Redesigning a three-helix minibinder against the DUF6673 domain-containing protein from Thomasclavelia

Target, DUF6673 domain-containing protein (possibly one domain of it): MSQRKWEYNGLEFEADFEDVNFLENYSKAMHKLSNSCKTMPKDGTDLERIKTLCNYYYEFFDDVFGTGTSITLFENKHNLRLYEEAFISLVNLNETANEQMLARRMSLQPKNRAQRRKNYQ
Binder, the 68-residue starting minibinder: SEFERLLEEMLEQRRRQYERLKRRKRRFGDPDGNFFYADNLEVVADFIAQLADMLRPARRRRRRRRRR

Predicted complex (target, then binder):
Amino acid sequence: MSQRKWEYNGLEFEADFEDVNFLENYSKAMHKLSNSCKTMPKDGTDLERIKTLCNYYYEFFDDVFGTGTSITLFENKHNLRLYEEAFISLVNLNETANEQMLARRMSLQPKNRAQRRKNYQ
Amino acid sequence: SEFERLLEEMLEQRRRQYERLKRRKRRFGDPDGNFFYADNLEVVADFIAQLADMLRPARRRRRRRRRR
Repeated sequence: MSQRKWEYNGLEFEADFEDVNFLENYSKAMHKLSNSCKTMPKDGTDLERIKTLCNYYYEFFDDVFGTGTSITLFENKHNLRLYEEAFISLVNLNETANEQMLARRMSLQPKNRAQRRKNYQ
Repeated sequence: SEFERLLEEMLEQRRRQYERLKRRKRRFGDPDGNFFYADNLEVVADFIAQLADMLRPARRRRRRRRRR
């Protein structure tokens, strides 16, 4: 219902998964992040690989929400766990928004609502 | 090590997330045009692969390559 904002660590960002422009940014950023992870050099040291993953997350949040987002979220910390937790939080919000959108579609189709009750009983 | 323990926790968390996304996709059938589940699943799977590779690079993959 009020899934137009992502609240994380006391901060708020616009995250409207029903907005076409936001959806395109999110999808493109997710695709870029996936490709980056698939092509990441595997021979690097653990430190190099963590730094690379942090950079991928840095770019991801800036891609989704705009330049400066990652500085606002993470400032001077280069902690992979912090980046991962923020990412998980955003994905969980997307999942919740998907569920709410589906619930609204079901409530606007009375035939589907009645049929759904039979199927669940 | 503490670093390896951190990666193991993150890997477990990602695997739980992946299974939750799969279950939601199955539960809603084949949600038409719901590319969110497909994209989310792909990225989470890619991170699982990266985290797993970091945890076992010398034992699983580097040892195989060195022997060849």

Everything said here about structure and binding came from computer prediction; none of it was measured, and whether any of these designs really binds is unknown.

The site on the target was almost entirely helical, with a short loop contributing Met40 and Lys42. Its middle was nonpolar, with Leu33, Cys37, Leu53, Tyr57, Phe87, Ile88 and Val91. Charges surrounded this strip: basic Lys38, Arg49 and Arg81 on one side, acidic Glu84, Glu95 and Glu99 on the other. The starting binder laid its first two helices across the site. In helix 1, Glu9 paired with target Arg81, Arg14 with Glu84, and Arg20 and Arg24 with the acidic end. In helix 2, Phe36, Val43 and Phe47 supplied nonpolar surface, while Asn40, Glu42, Asp46 and Asp53 made polar or charged contacts. The arginine-rich helix 3 sat mostly at the edge. This design was the first reference.

Round 1 combined three mutations: methionine in place of Leu7 in helix 1, lysine in place of Asp32 in the loop, and leucine in place of Tyr37 in helix 2. Computed binding went down, and the reference stayed as it was. Before the change, Leu7 only grazed target Leu80, Asp32 had no lasting partner, and Tyr37 lay against Asn98. The variant's placement on the target was too uncertain to read new contacts from, so the drop could not be explained or assigned to one mutation.

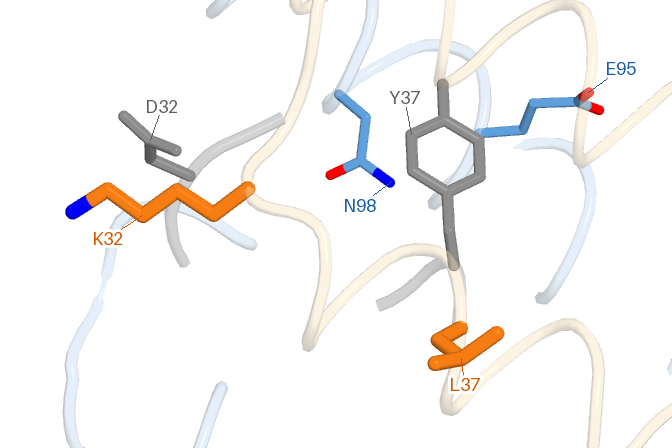
Leucine in place of Tyr37 and lysine in place of Asp32, laid onto the earlier design's pose near target Glu95 and Asn98, with old side chains gray, new ones orange and target residues blue. Here and below, any dashes link polar atoms that lie close in one sampled model; a bond that most other predictions lack is treated as absent in the text.

Round 2 changed three helix 2 positions: serine in place of Phe36, serine in place of Tyr37, and alanine in place of Val43. Together they were predicted to be deleterious, and the reference was kept. Phe36 had covered target Leu23, Tyr26 and Asn98; Tyr37 had touched Asn98; Val43 had sat on Met30 and Phe87. No reliable new contacts were available. A plausible reason is that too much nonpolar surface was removed at once with nothing added in return, though the round could not show which loss mattered.

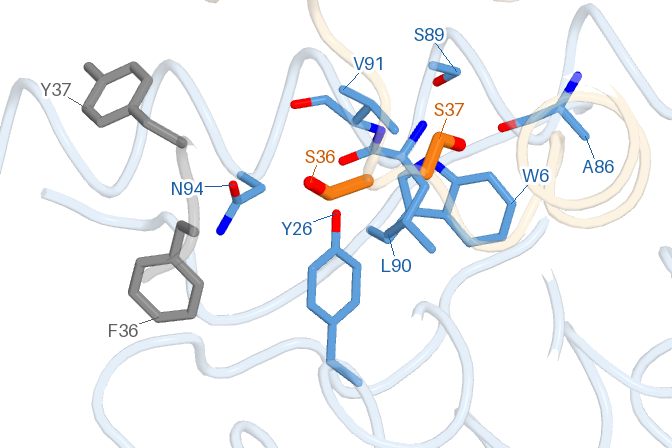
Serine in place of Phe36 and of Tyr37, laid onto the earlier design's pose, with target Trp6, Tyr26, Ala86, Ser89, Leu90, Val91 and Asn94.

Round 3 placed alanine in place of Asn34 in the loop, serine in place of Phe36, and leucine in place of Gln50 in helix 2. Computed binding went up, and this triple mutant became the reference. Gln50 had touched Cys37 and hydrogen-bonded to its backbone; Leu50 instead packed against Cys37, Met40 and Leu53, a mostly nonpolar group that probably suited its greasy side chain. Ser36 kept only a light touch on Asn98, and Ala34 brushed Leu23, Asn98 and Met101. Nearby, Pro31 gained contacts with Asn98 and Leu102, while Asp46 lost its salt bridge with Lys38. The gain belonged to the set, not to any one member.

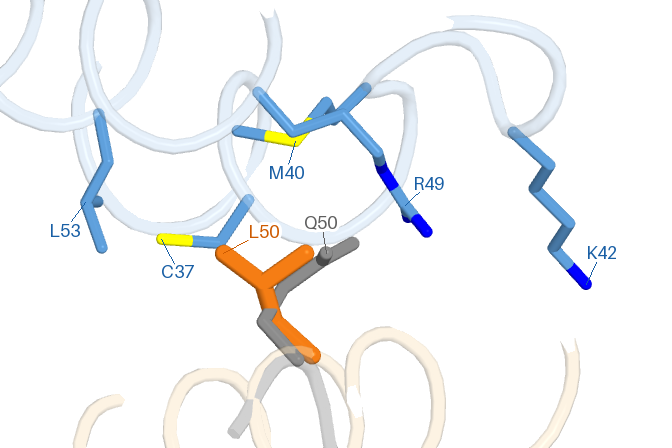
Leucine in place of Gln50, with target Cys37, Met40, Lys42, Arg49 and Leu53.

Round 4 tested aspartate in place of Leu6 in helix 1, arginine in place of Phe47 in helix 2, and aspartate in place of Arg63 in helix 3. The combination was predicted to be strongly deleterious and was not carried forward. Leu6 had packed on target Leu80 and Arg81; Asp6 kept only Arg81, through a salt bridge. Phe47 had filled a pocket of Leu33, Cys37, Leu53, Tyr57 and Phe87, of which Arg47 reached just Leu33 and Cys37. Position 63 had no steady contact either way. The likeliest reason is the charge placed in that nonpolar pocket, although Asp6 may have contributed.

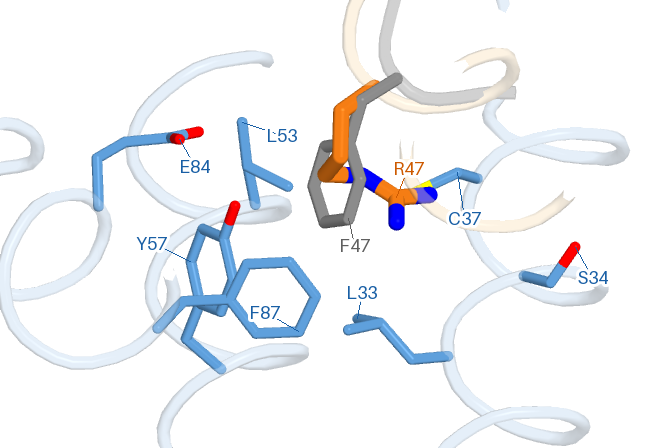
Arginine in place of Phe47, with target Leu33, Ser34, Cys37, Leu53, Tyr57, Glu84 and Phe87.

Round 5 was a single mutation, leucine in place of Arg20 in helix 1. Computed binding went down, so Arg20 stayed in the reference. The arginine had formed a salt bridge with target Glu95, whereas Leu20 only grazed Asn92. Arg24 and Asn40 picked up new contacts with Glu95, but these evidently did not make up the difference. Losing a positive charge beside an acidic residue probably explains the fall.

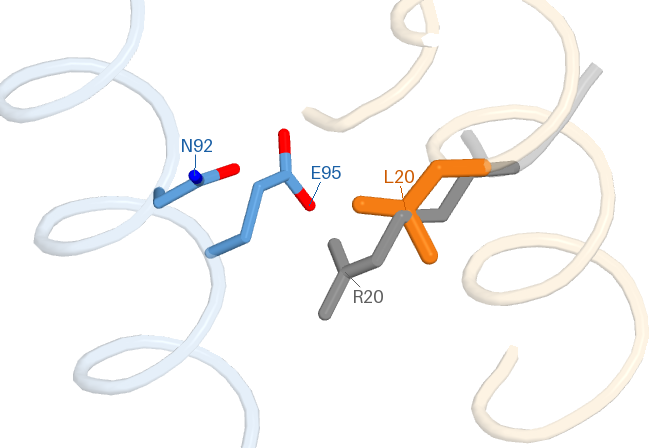
Leucine in place of Arg20, with target Asn92 and Glu95.

Round 6 joined methionine in place of Arg14 in helix 1 with serine in place of Tyr37 and alanine in place of Val43 in helix 2. This set was predicted to be beneficial and became the new reference. Arg14 had paired with target Glu84 and hydrogen-bonded to Tyr57; Met14 gave up both but packed on Glu84, Phe87 and Ile88. Ser37 exchanged the tyrosine's packing on Glu95 for hydrogen bonds to Glu95 and Asn98, and Ala43 touched its neighbors only lightly. Gln17 gained a hydrogen bond to Asn92, and Leu21 now lay on Val91. Arg20 lost its salt bridge with Glu95, so that pairing was not indispensable. Methionine's fit to a partly nonpolar surface may have helped, but the three effects were not separated.

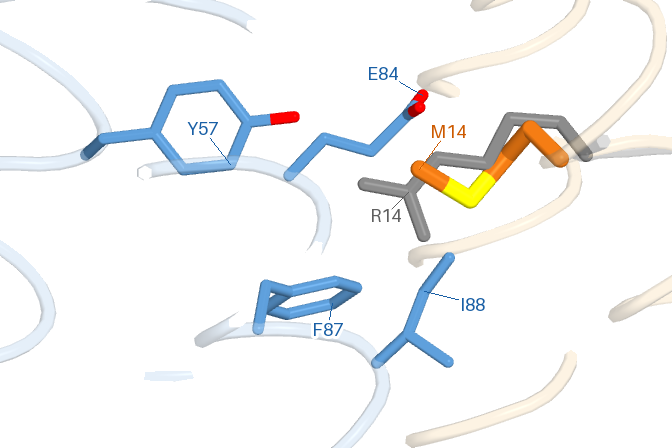
Methionine in place of Arg14, with target Tyr57, Glu84, Phe87 and Ile88.

Round 7 put arginine in place of Glu9 in helix 1, and nothing else. Computed binding went down sharply, and the reference was unchanged. Glu9 had held a salt bridge with target Arg81. The variant could not be placed with confidence, but setting a positive charge opposite another probably caused repulsion where there had been attraction.

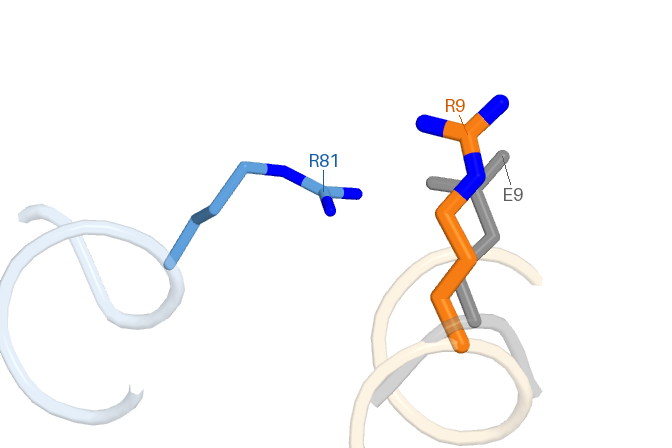
Arginine in place of Glu9, laid onto the earlier design's pose, with target Arg81.

Round 8 was also a single mutation, lysine in place of Arg24 near the end of helix 1. It was predicted to be strongly deleterious, and Arg24 was retained. The arginine had packed on target Glu95 and Glu99 and formed a salt bridge with Glu99. Lysine carries the same charge, so charge alone did not account for the fall, and without a dependable placement the contacts offered no further explanation.

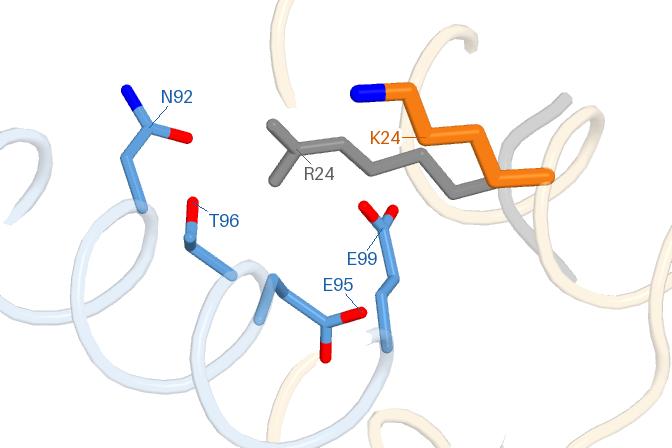
Lysine in place of Arg24, laid onto the earlier design's pose, with target Asn92, Glu95, Thr96 and Glu99.

Round 9 brought in threonine in place of Arg26 in helix 1, aspartate in place of Ser37, and lysine in place of Leu51, the last two in helix 2. Computed binding fell heavily, and none of the three was kept. Arg26 had no steady partner, Ser37 hydrogen-bonded to target Glu95 and Asn98, and Leu51 only skimmed Leu53 and Glu84. The new contacts could not be read with confidence. One likely contributor was the negative charge of Asp37 facing Glu95, but Lys51 could not be excluded.

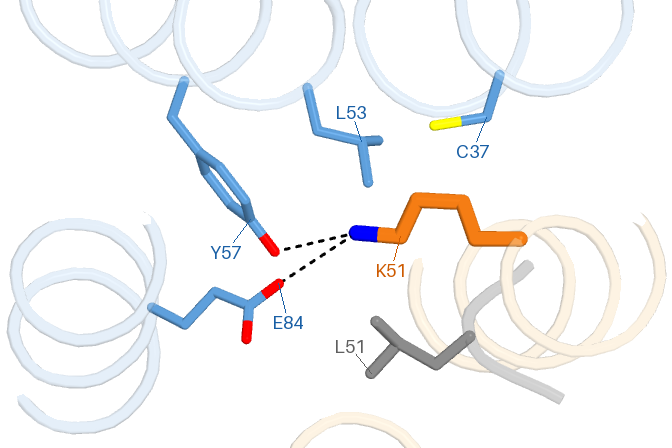
Lysine in place of Leu51, with target Cys37, Leu53, Tyr57 and Glu84.

Round 10 set methionine in place of Arg24 in helix 1 alongside valine in place of Asn40 and aspartate in place of Glu42 in helix 2. The result was predicted to be strongly deleterious, and the reference stood. Met24 touched target Asn98 and Glu99 but lost the salt bridge with Glu99. Val40 still packed on Tyr26, Met30 and Val91, yet the hydrogen bonds Asn40 had made to Tyr26, Asn94 and Glu95 were gone. Asp42 no longer reached Lys38 and merely brushed Ser34. The shared loss of polar and charged partners probably drove the decline, with no way to divide the blame.

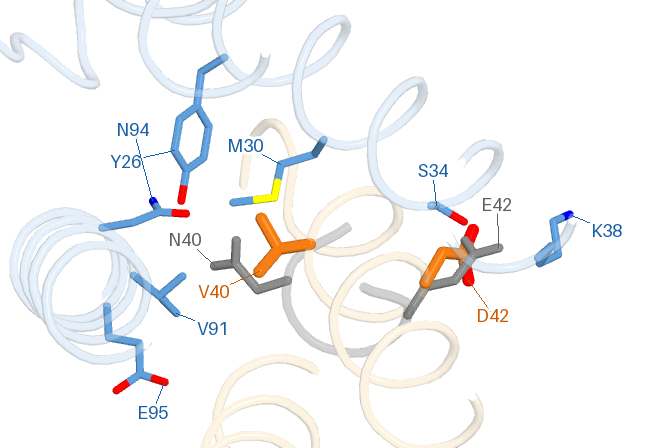
Valine in place of Asn40 and aspartate in place of Glu42, with target Tyr26, Met30, Ser34, Lys38, Val91, Asn94 and Glu95.

Round 11 was a single mutation at the pocket position, isoleucine in place of Phe47. Computed binding went up, and Ile47 joined the reference. The smaller side chain packed only on target Tyr57 and Phe87, giving up Leu33, Cys37 and Leu53. Elsewhere Leu7 gained Ile50 and Met54 gained Met40, while Leu6 let go of Leu80. Isoleucine preserved the nonpolar character of the site, but the contacts did not clearly show why it ranked above phenylalanine.

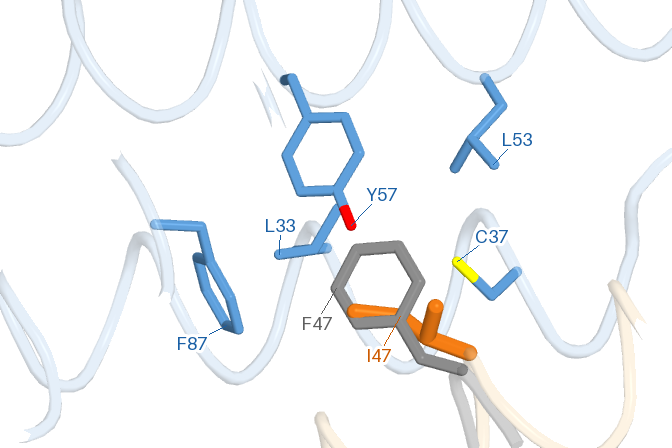
Isoleucine in place of Phe47, with target Leu33, Cys37, Leu53, Tyr57 and Phe87.

Round 12 comprised tyrosine in place of Glu9 and valine in place of Met10 in helix 1, plus methionine in place of Leu50 in helix 2. The trio was predicted to be neutral, and the reference did not change. Tyr9 packed on target Arg81 instead of pairing with it, Val10 kept Leu80 and Glu84 but lost Arg81, and Met50 held the same three neighbors as Leu50. Broadly similar contacts probably explain the even result, though opposing effects could have cancelled.

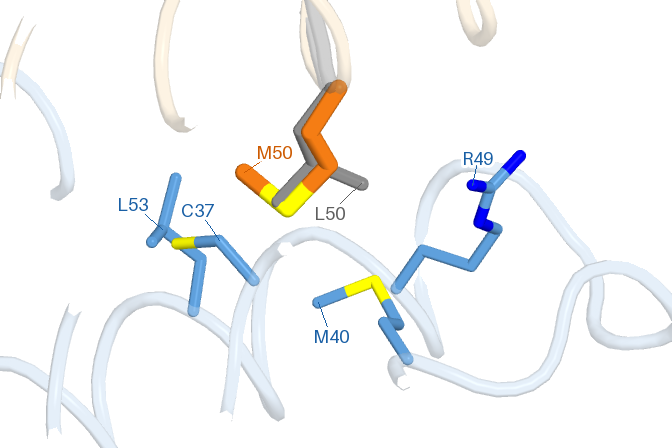
Methionine in place of Leu50, with target Cys37, Met40, Arg49 and Leu53.

Round 13 combined alanine in place of Phe3 and isoleucine in place of Leu7 in helix 1 with glutamate in place of Asp53 in helix 2. Computed binding went up, and the set became the reference. Phe3 had packed on target Asp46, Leu47 and Ile50; Ala3 kept only Leu47. Ile7 held Ile50 and added Asp46, perhaps covering part of what the phenylalanine gave up. Glu53 preserved the salt bridge with Arg49, and Gln13 gained a hydrogen bond to Glu84. The individual contributions remained unknown.

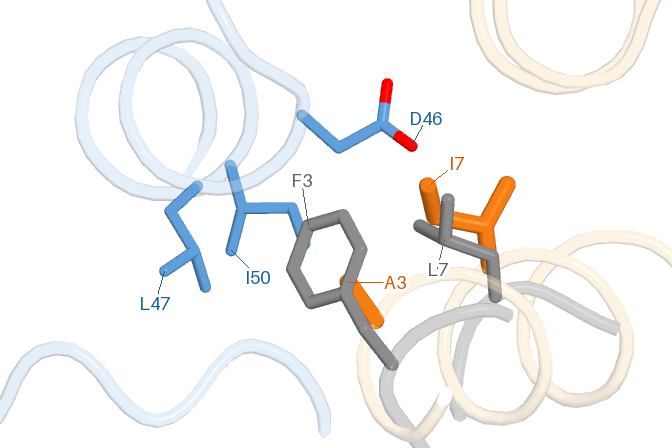
Alanine in place of Phe3 and isoleucine in place of Leu7, with target Asp46, Leu47 and Ile50.

Round 14 introduced arginine in place of Leu21 in helix 1, glycine in place of Ala43 in helix 2, and lysine in place of Arg59 in helix 3. Computed binding dropped steeply, and the reference was retained. Arg21 gained a salt bridge with target Glu95 but lost Leu21's packing on Val91. Gly43 no longer touched Phe87, and Lys59 lost the hydrogen bond Arg59 had made to the backbone of Lys42. Swapping a nonpolar side chain for a charged one beside Val91 may have cost more than the new pairing returned, but the other two mutations could also have weighed in.

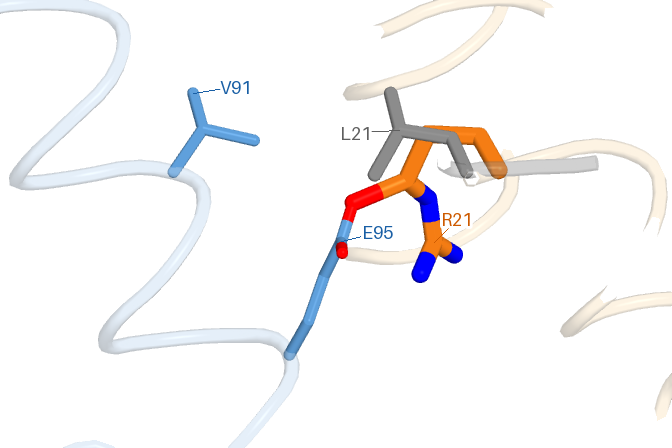
Arginine in place of Leu21, with target Val91 and Glu95.

Round 15 paired two peripheral mutations, leucine in place of Asp32 in the loop and lysine in place of Arg61 in helix 3, with aspartate in place of Glu42 in helix 2. The outcome was predicted to be neutral, and the reference remained. Positions 32 and 61 had no steady target contact before or after. Asp42 lost the salt bridge with target Lys38 and only brushed Ser34, probably because its side chain is shorter. In this setting, that loss had no visible cost.

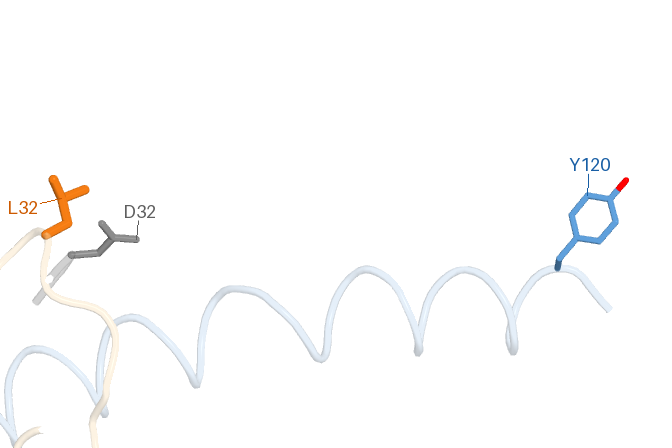
Leucine in place of Asp32, with target Tyr120.

Round 16 tested glycine in place of Met10 and lysine in place of Arg24 in helix 1, together with aspartate in place of Pro57 in helix 3. These too were predicted to be neutral as a group, and they were not carried forward. Gly10 barely met target Glu84, where Met10 had packed on Leu80, Arg81 and Glu84. Lys24 kept the salt bridge with Glu99 but lost the packing on Glu95 and the hydrogen bond to Thr96. Asp57, formerly a proline without a partner, formed a salt bridge with Arg49, and this new charge pair may have offset losses elsewhere.

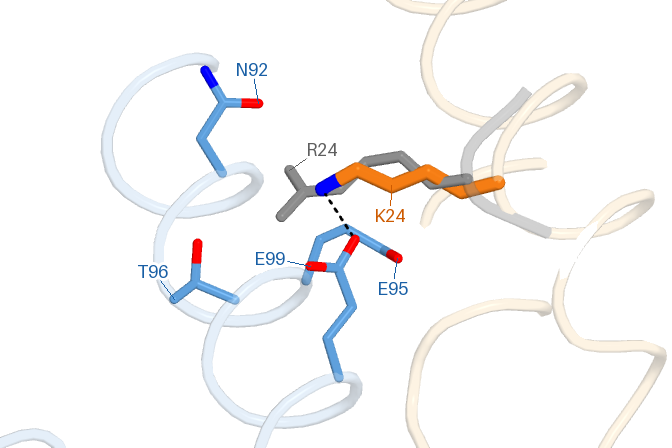
Lysine in place of Arg24, with target Asn92, Glu95, Thr96 and Glu99.

The best design overall was therefore the reference set in round 13, with computed binding far above that of the starting design and a confidently predicted interface.

Final binder design: SEAERLIEEMLEQMRRQYERLKRRKRRFGDPDGAFSSADNLEAVADIIALLAEMLRPARRRRRRRRRR

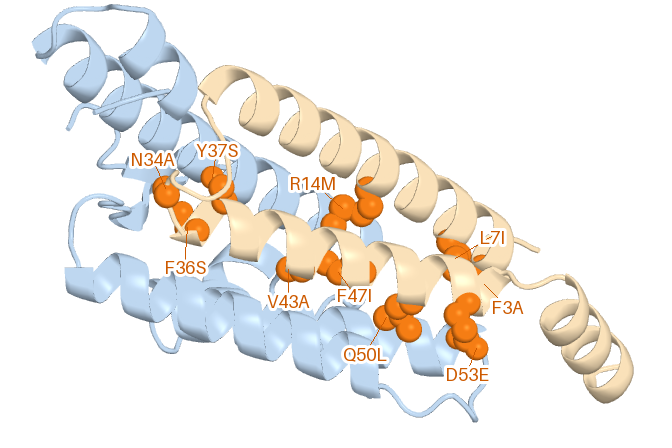
The whole final complex, with the target pale blue, the binder pale orange and the side chains that differ from the start shown as orange spheres.

Taken together, the predictions favored a binder that is nonpolar along the middle of this site and carries charges matched to its edges. Position 47 favored a nonpolar side chain against target Tyr57 and Phe87: isoleucine ranked above phenylalanine, and arginine appeared in a strongly unfavorable set. Position 50 suited leucine, with methionine tolerated, near Cys37, Met40 and Leu53. Methionine at 14 and leucine at 21 belonged to the best design, although neither was tested alone there.

At the edges, position 9 favored an acid facing Arg81. Arginine there was clearly unfavorable, while tyrosine passed without loss in a group. Arg20 outranked leucine near Glu95. Arg24 was the safest choice beside Glu95 and Glu99: lysine alone was strongly unfavorable, yet it was neutral alongside two other mutations, so its cost may depend on context. Asn40 is worth keeping for its hydrogen bonds, though its replacement was tried only in a group. An acid at 53 matched Arg49, with glutamate part of the best design.

The predictions advise against a positive charge facing Arg81 and against charges in the nonpolar pocket. More tentatively, they caution against an added acid at 37 near Glu95, where serine was accepted. Positions 32 and 61, which made no steady contact, look like freer places to vary.